Mutations at the interface of a nanobody and 3-oxoacyl-[acyl-carrier-protein] reductase

The starting design was a 122-residue nanobody (VHH) that the model could not place reliably on its target, 3-oxoacyl-[acyl-carrier-protein] reductase. All structures and binding outcomes described here were computed, and none was measured.

Target sequence: MSEADFEGRTVLVTGGSRGIGRACCLRLGKAGARVAVNYHSRADDALETARQVEALGAEAMTVQANVADETSVADMVARVNERLGSIDMLVNNAGIFEYVDHEHATLEHWKRTIEVNLTGLYIVTWAVKPQMIEKKFGRIVNMSSISALRPRPYGIAYAASKAGMIAFTQSTADALVSHNIRVNAVAPGLIETEIIDDVDQPTIDRLIDQTPMKRIGTPDEIADVVHYLLSEASRFMTGQTLVASGGRVMLP

Starting nanobody: EVQLVESGGGLVQPGGSLRLSCAASGFTLGGAVIGWFRQAPGQEREFVALIFGATGVTDYEDSAKGRFTISRDNAKNTVYLQMNSLKPEDTGVYFCAAKVVFPDDDEVVEYWGQGTQVTVSS

This is the structural model for those sequences.
């Protein structure tokens, strides 16, 4: 992948304040993109992401929006257009995970998870795709999860939302391909977070037991896959979901 | 960097009240279920109450119902246990514990605080 792959291009990364979203912002900025760092509530973290992108020599901005709020998203897209130009690339990374077992689950928890992770995916995509259609160029990557493929009992709403994202990816890829828009997804496995920093080795060993590569992935490793899917190296790929899990989940 | 720090224990007479606090750091309450456990001298640690950080849904051990209330303040990343109508059998060390679930996996990691002493003496 080239340091110049995205010169002249603008990318919007939802949920860009930390973790995988931050890593995506940094990777794409390093490759020449102008980067809009979306956040909902973590303004200081988003500013830090933007500063790090600028330290790599790329133009960045932060932009607050709630992806589940259509008016908020419309305002975000307008501000990005004003500051960085039309959006060429979209990384739909914003999402929530909230632990609840089935005995304590509520319809309100279900609705909130679906609203952010799946309805929010629709809202952002529908706000951005008109300008991609008009200029006959777009590259979209949706951040799914291995929970979409191997769902677990503690994340029923989360798994449903991430599985819905895979079907959304396939259907929008087909609908939009005639406009030179590609839509793909990444399904990450277990990725380093701040929680991992204090975990002792026996607990780490238990976490990675079902991961053939015997380690936890990094946000940068996911950002590499996102870069590939946005680049011309993947020009014959649309509607695909790439699993990046160290072998924890394998597709036939 | 995950820490659970309890406070608010002490000596109280029967019928009195105490409010315990558990300040969490290193994780967001929404990714966890947080609970209180107590251990009397010579006894096993026993469940008292829990709260799901995301939803605020609670559950209580039978003897705590109606006397104890667990609550949370997500802005302070803190969980509380309001204990009313205290009895001598409530005496023990009260521990805050969290079960944190990693997204995209079914692994649950437990974290425990150091405990705070509650003594109800006649």
């Amino acid at each position: 992948m080239s340091e110049a792959d995205f010169e002249g291009r603008t990318v919007l990364v939802t949920g860009g304040s930390r973790g995988i979203g931050r890593a995506c912002c940094l990777r794409l900025g390093k490759a020449g993109a102008r980067v809009a760092v979306n956040y909902h509530s973590r303004a200081d973290d988003a500013l830090e992401t933007a500063r790090q992108v600028e330290a790599l020599g790329a133009e960045a901005m932060t932009v607050q929006a709630n992806v589940a709020d259509e008016t908020s998203v419309a305002d975000m897209v307008a501000r990005v257009n004003e500051r960085l130009g039309s959006i060429d690339m979209l990384v739909n990374n914003a999402g929530i995970f909230e632990y609840v077992d089935h005995e304590h689950a509520t319809l309100e928890h279900w609705k909130r998870t679906i609203e952010v992770n799946l309805t929010g995916l629709y809202i952002v995509t529908w706000a951005v795709k008109p300008q991609m259609i008009e200029k006959k160029f777009g590259r979209i990557v949706n951040m799914s999860s291995i929970s979409a493929l191997r769902p677990r009992p503690y994340g029923i709403a989360y798994a449903a939302s991430k599985a819905g994202m895979i079907a959304f990816t396939q259907s929008t890829a087909d609908a939009l391909v005639s406009h030179n828009i590609r839509v793909n997804a990444v399904a990450p496995g277990l990725i380093e977070t701040e929680i991992i920093d204090d975990v002792d080795q026996p607990t780490i060993d238990r976490l990675i037991d079902q991961t053939p590569m015997k380690r936890i992935g990094t946000p940068d490793e996911i950002a590499d896959v996102v870069h590939y899917l946005l680049s011309e190296a993947s020009r014959f790929m649309t509607g695909q979901t790439l699993v990046a899990s160290g072998g924890r989940v394998m597709l036939p | 960097e995950v820490q659970l720090v309890e406070s608010g224990g002490g000596l109280v007479q029967p019928g009195g009240s105490l409010r315990l606090s558990c300040a969490a750091s290193g994780f967001t309450l929404g990714g966890a279920v947080i609970g209180w456990f107590r251990q009397a001298p010579g006894q096993e640690r026993e469940f008292v109450a829990l709260i799901f950080g995301a939803t605020g849904v609670t559950d209580y051990e039978d003897s705590a119902k109606g006397r104890f209330t667990i609550s949370r303040d997500n802005a302070k990343n803190t969980v509380y246990l309001q204990m009313n109508s205290l009895k001598p059998e409530d005496t023990g060390v009260y521990f805050c514990a969290a079960k944190v679930v990693f997204p995209d996996d079914d692994e649950v990691v437990e974290y425990w605080g150091q405990g705070t002493q509650v003594t109800v003496s006649s």

Residues are numbered sequentially along each chain, not by an antibody scheme. Every mutation was in the binder, and each mutant was built on and compared with the template, the best design up to that point.

1. Per the model, Phe52His in CDR2 probably impaired recognition of the target. A hydrophobic ring gave way to a smaller, more polar one, but neither design had a dependable placement, so no contact could explain the loss. The starting design remained the template.

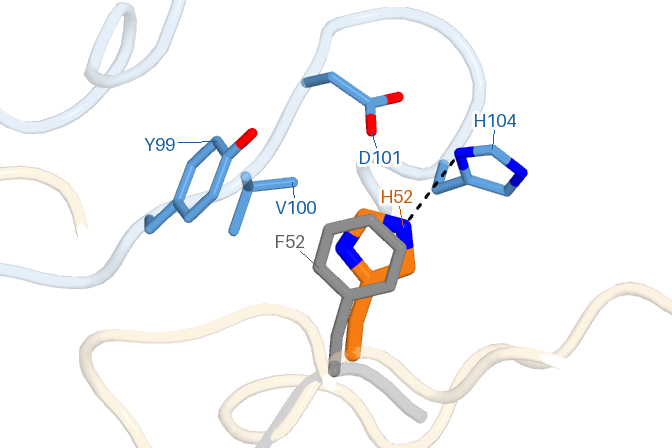
Phe52His near target Tyr99, Val100, Asp101 and His104, with the old side chain in gray, the new one in orange and target residues in blue. Only one of the repeated predictions is pictured each time, with dashes for its possible hydrogen bonds; the text counts only contacts that most of the models share.

2. The predicted effect of Asp105Thr in CDR3 on binding was positive. The nanobody now took up a defined position, with Thr105 against target Leu190 and Leu207. Burying a carboxylate beside leucines is costly, so a small, uncharged side chain plausibly suited this patch better. The mutant became the template.

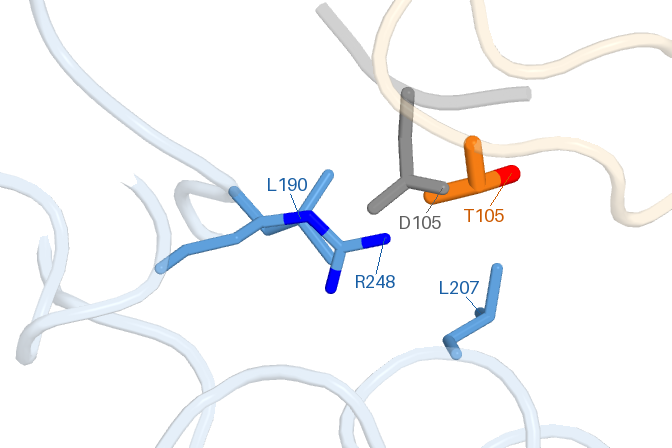
Asp105Thr beside target Leu190, Leu207 and Arg248.

3. Introduced into CDR1, Gly31Ile was a predicted improvement for binding. Glycine had made no lasting contact, whereas isoleucine reached target Phe97 and Ile195, presumably covering exposed hydrophobic surface. Elsewhere, binder Val101 met target Phe97, binder Phe102 met target Val199, and binder Asp106 formed a salt bridge with target Arg150, although binder Val100 left target Ile195. Ile31 was carried forward.

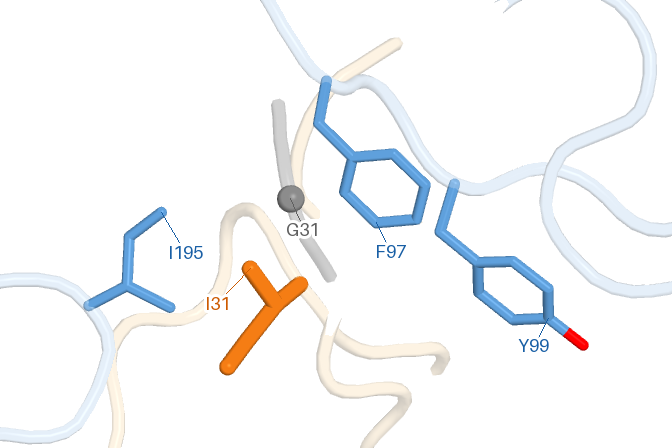
Gly31Ile beside target Phe97, Tyr99 and Ile195.

4. When the binder took on Thr55Asn + Phe102Ile, the computed result was better binding. In CDR2, Thr55 had rested on target His109, while Asn55 lay against target Val100 and hydrogen-bonded to the backbone of target His104. In CDR3, Phe102 had spanned target Ile196, Val199, Thr203 and Leu207, of which the smaller Ile102 kept Leu207. Binder Asp59 lost a hydrogen bond to target His104, and the salt bridge to target Arg150 disappeared. This mutant alone could not apportion the credit, and both mutations entered the template.

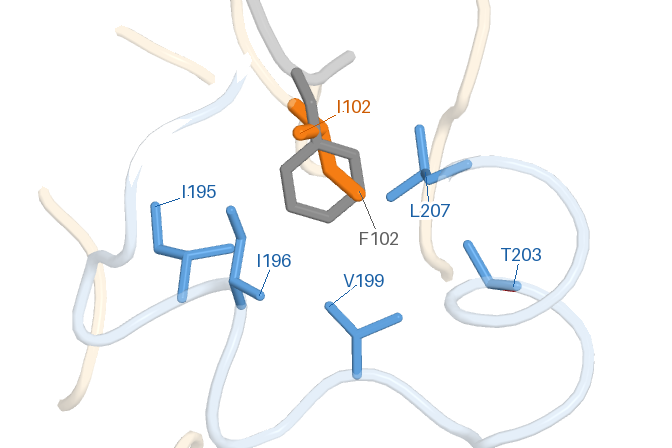
Phe102Ile among target Ile195, Ile196, Val199, Thr203 and Leu207.

5. According to the model, Val101Ala in CDR3 probably weakened recognition. Valine had nestled among target Phe97, Tyr99 and Tyr154, and alanine no longer reached Tyr154. Binder Asn55 also slipped off target Val100. New hydrogen bonds from the backbone of binder Asp106 and Glu107 to target Tyr154 apparently could not compensate for an underfilled aromatic pocket. Val101 was kept.

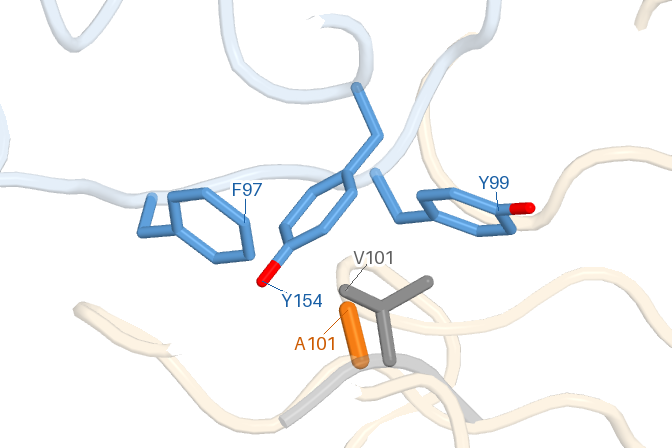
Val101Ala among target Phe97, Tyr99 and Tyr154.

6. The modelled effect of Asp104Tyr + Val108Tyr, both in CDR3, on binding was positive. Asp104 had hydrogen-bonded to target Ser145 and Ser147 and touched target Ile146, whereas Tyr104 leaned on the rings of target Phe97 and Tyr158. Val108 had sat against target Tyr154, while Tyr108 only grazed that residue and target Thr203. Binder Asp106 gained contact with target Tyr154, and binder Ile31 left target Ile195. The pair was carried forward with its separate contributions still unresolved.

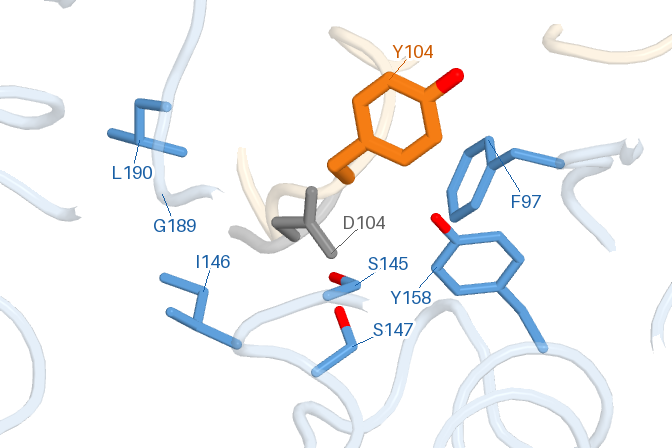
Asp104Tyr near target Phe97, Ser145, Ile146, Ser147 and Tyr158.

7. Introduced into this template, the reversion Tyr104Asp was a neutral change for predicted binding. It traded the aromatic contacts with target Phe97 and Tyr158 for hydrogen bonds to target Ser145 and Ser147. This site seemed to accept either chemistry, which suggested that the preceding gain owed more to Tyr108. The template retained Tyr104.

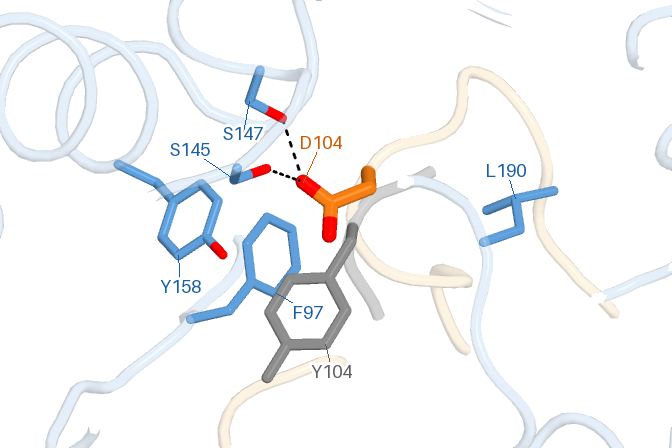
Tyr104Asp near target Phe97, Ser145, Ser147 and Tyr158.

8. When Val101Ala was made again, now alongside binder Tyr104 and Tyr108, the result was a large loss of predicted binding. Alanine held on to target Phe97 but lost target Tyr99 and Tyr154. The backbone hydrogen bond between binder Gly30 and target Tyr99 also vanished, as did the hold of binder framework residue Val2 on target Asp198. Valine's branched side chain therefore appeared to help seat the wider interface, and it stayed.

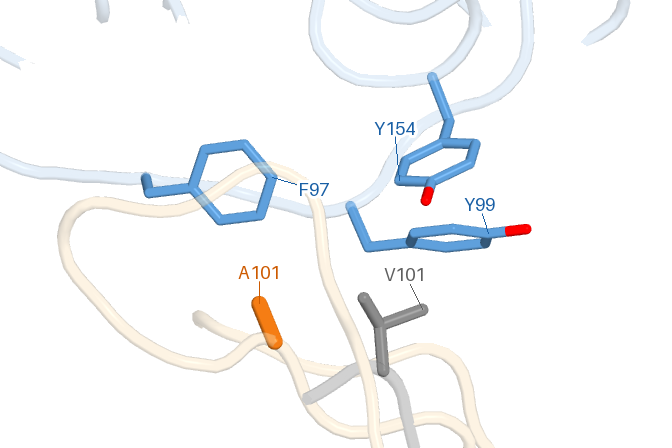
Val101Ala with target Phe97, Tyr99 and Tyr154.

9. Per the model, Phe52Ile + Tyr104Trp probably impaired recognition severely. Phe52 had covered Tyr99, Val100, Asp101 and His104 of a target loop, where isoleucine reached only His104. Trp104 touched and hydrogen-bonded to target Tyr158 but gave up target Phe97. Binder Asn55 also lost a hydrogen bond to target Thr106. Removing the broad ring at position 52 was a plausible cause, though the bulk of tryptophan could not be excluded. Neither mutation was kept.

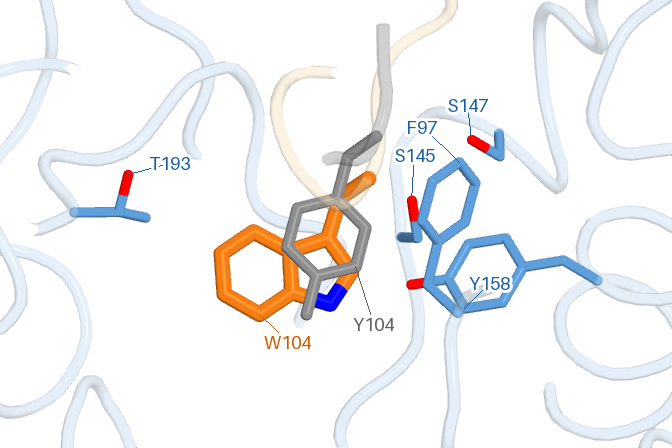
Tyr104Trp near target Phe97, Ser145, Ser147, Tyr158 and Thr193.

10. The computed effect of the reversion Asn55Thr on binding was negative. In the template, Asn55 touched target Val100 and His109 and hydrogen-bonded to target Thr106 and the backbone of target His104. Threonine preserved most of this but met target Thr106 without a hydrogen bond, and binder Val101 drew away from target Phe97 and Tyr154. The longer reach of the amide probably suited this loop better, and Asn55 remained.

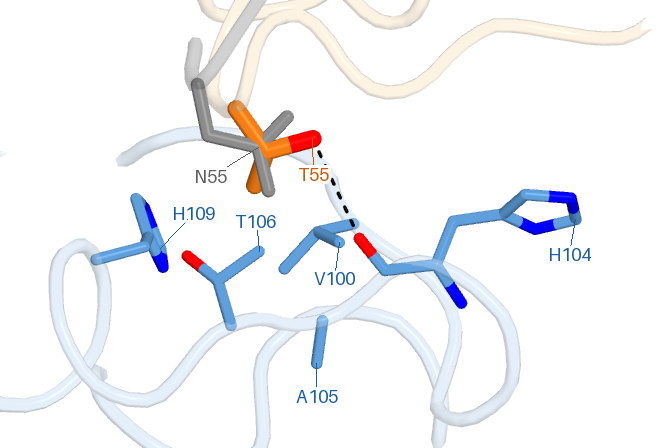
Asn55Thr beside target Val100, His104, Thr106 and His109.

11. Introduced into CDR3, Thr105Leu was a predicted setback for binding. Leucine kept the contacts with target Leu190 and Leu207 and extended to target Arg248. However, binder Val2 parted from target Asp198, and binder Asn55 lost its bond to the backbone of target His104. The larger side chain may have nudged the nanobody out of register, despite some new contacts elsewhere. Thr105 was retained.

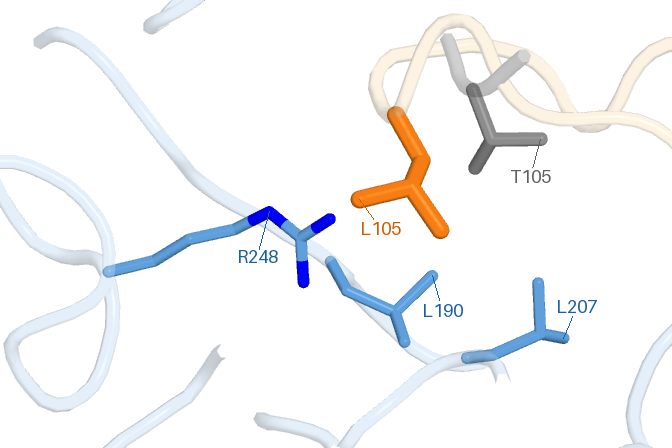
Thr105Leu beside target Leu190, Leu207 and Arg248.

12. When the binder took on Val101Gly + Tyr104Asp, modelled binding fell sharply. Gly101 merely brushed target Phe97, Tyr99 and Ile195, while Asp104 returned to target Ser145, Ile146 and Ser147. The nanobody shifted, and its Gly30 and Val33 both lost hold of target Tyr99. Because Tyr104Asp alone had been neutral, the missing side chain at position 101 was the likely cause. The template was unchanged.

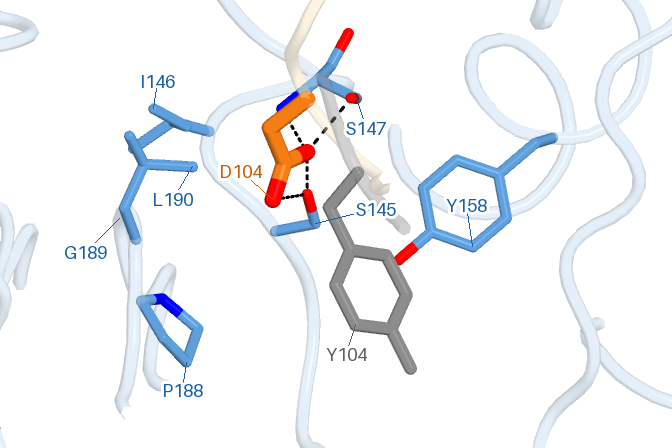
Tyr104Asp near target Ser145, Ile146, Ser147 and Tyr158.

13. In the model, Gly26Phe + Asn55Phe probably did great harm to recognition. Position 26 in CDR1 stayed peripheral, skimming target Ile195 as glycine and target Asp198 as phenylalanine. Phe55 lay against target Ile96, Glu98, His109 and Arg112, but its ring could not supply asparagine's hydrogen bonds. The backbone bonds from binder Val2 to target Asp198 and from binder Gly30 to target Tyr99 were lost too. Neither mutation could be blamed alone, and both were dropped.

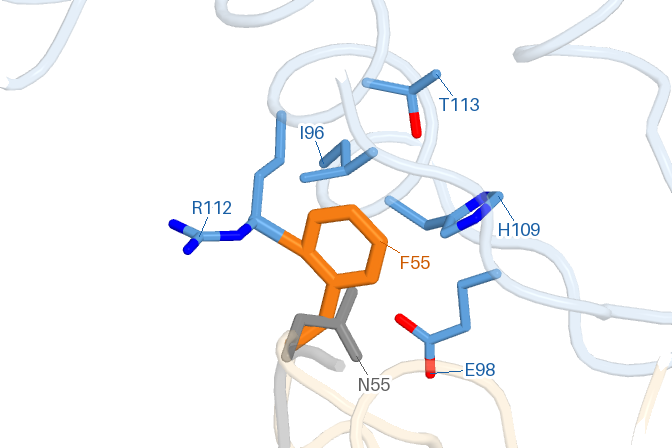
Asn55Phe near target Ile96, Glu98, His109 and Arg112, with the old binder laid onto the new pose.

14. The expected effect of Tyr111Ala in CDR3 on binding was neutral. The tyrosine had only glanced off target Ile195 and Asp198, and alanine made no persistent contact, so the ring apparently contributed little. Binder Ile102 left target Leu207, while binder Glu107 and Val109 picked up target Thr203 and Ile195, respectively. The template kept Tyr111.

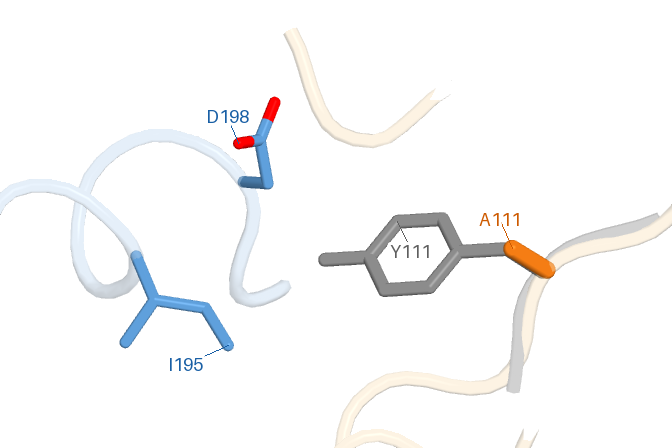
Tyr111Ala near target Ile195 and Asp198.

15. Introduced into CDR2, Asn55Val was a setback for predicted binding. Valine still touched target Val100 and His109 but had no polar group to offer target Thr106 or the backbone of target His104. Binder Phe52 also lost target Val100 and Asp101, and binder Val101 lost target Phe97. As with threonine, close contact seemed a poor substitute for the amide's hydrogen bonding. Asn55 stayed.

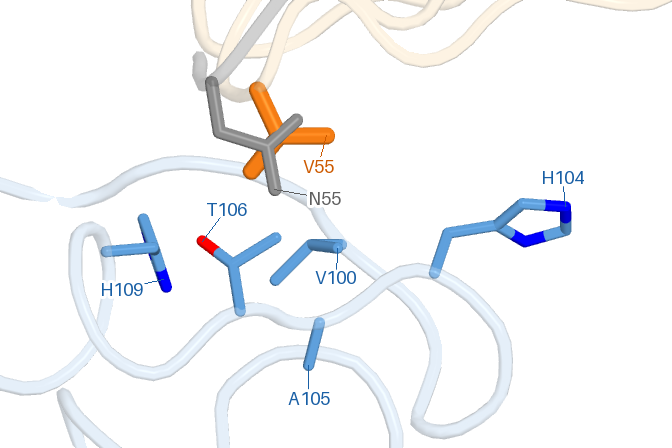
Asn55Val beside target Val100, His104, Thr106 and His109.

16. When the binder took on the reversion Tyr108Val, the computed result was a loss of binding. Valine sat more firmly against target Tyr154 than tyrosine had, while binder Asp106 lost its contact there. The direct contacts of position 108 did not explain the preference, and tyrosine may have acted by shaping CDR3. The result supported a role for Tyr108 in the gain of mutant 6, and it was kept.

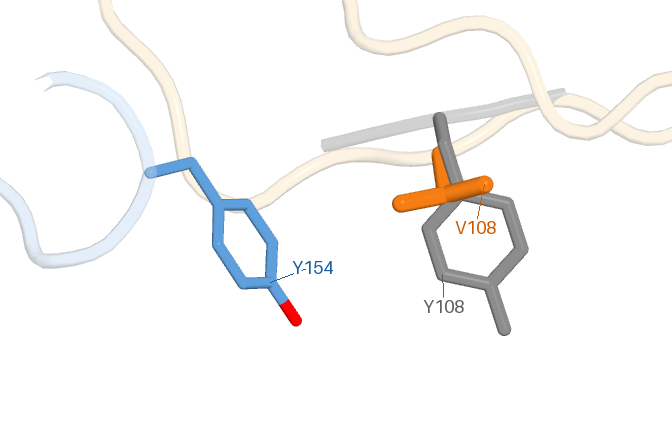
Tyr108Val beside target Tyr154.

17. Per the model, Val33Gly in CDR1 probably impaired recognition greatly. Valine had pressed against target Tyr99, and with glycine the nanobody could no longer be placed with any certainty. Lost hydrophobic support, a more flexible backbone or both could have been responsible. The mutation was not carried forward.

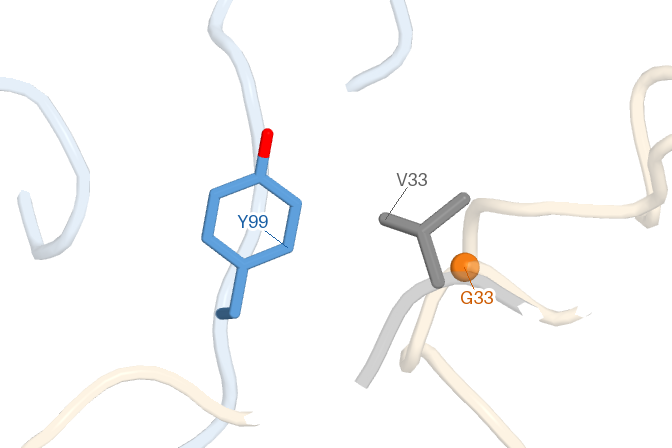
Val33Gly beside target Tyr99.

The best design overall was mutant 6, which carried Gly31Ile + Thr55Asn + Phe102Ile + Asp104Tyr + Asp105Thr + Val108Tyr. It was predicted to bind far better than the starting design, through a confidently modelled interface.

Final nanobody: EVQLVESGGGLVQPGGSLRLSCAASGFTLGIAVIGWFRQAPGQEREFVALIFGANGVTDYEDSAKGRFTISRDNAKNTVYLQMNSLKPEDTGVYFCAAKVVIPYTDEYVEYWGQGTQVTVSS

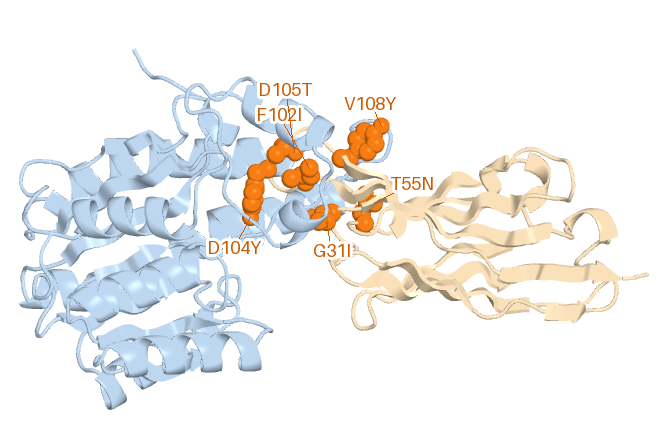
The whole final complex, with the target in pale blue, the binder in pale orange and the side chains that differ from the start as orange spheres.

Against this target, the predictions favored hydrophobic cover for the aromatic surface formed by its Phe97, Tyr99 and Tyr154. Binder Ile31, Val33 and Val101 supplied branched side chains there, and binder Phe52 laid a broad ring along the adjoining loop. Binder position 55 did best with an amide able to hydrogen-bond to target Thr106 and the backbone of target His104. Binder position 105, facing target Leu190 and Leu207, did best with small, uncharged threonine.

Elsewhere in the binder, tyrosine was preferred to valine at 108, position 104 accepted tyrosine or aspartate, and the ring at 111 was dispensable. Ile102 was never tested alone. Backbone hydrogen bonds from binder Val2 and Gly30 to target Asp198 and Tyr99 rounded out the modelled interface, along with salt bridges from binder Asp106 and Glu107 to target Arg152 and Arg206. The predictions argued against shrinking binder positions 33 or 101, putting histidine at 52, giving up the amide at 55, or placing charged aspartate or bulkier leucine at 105.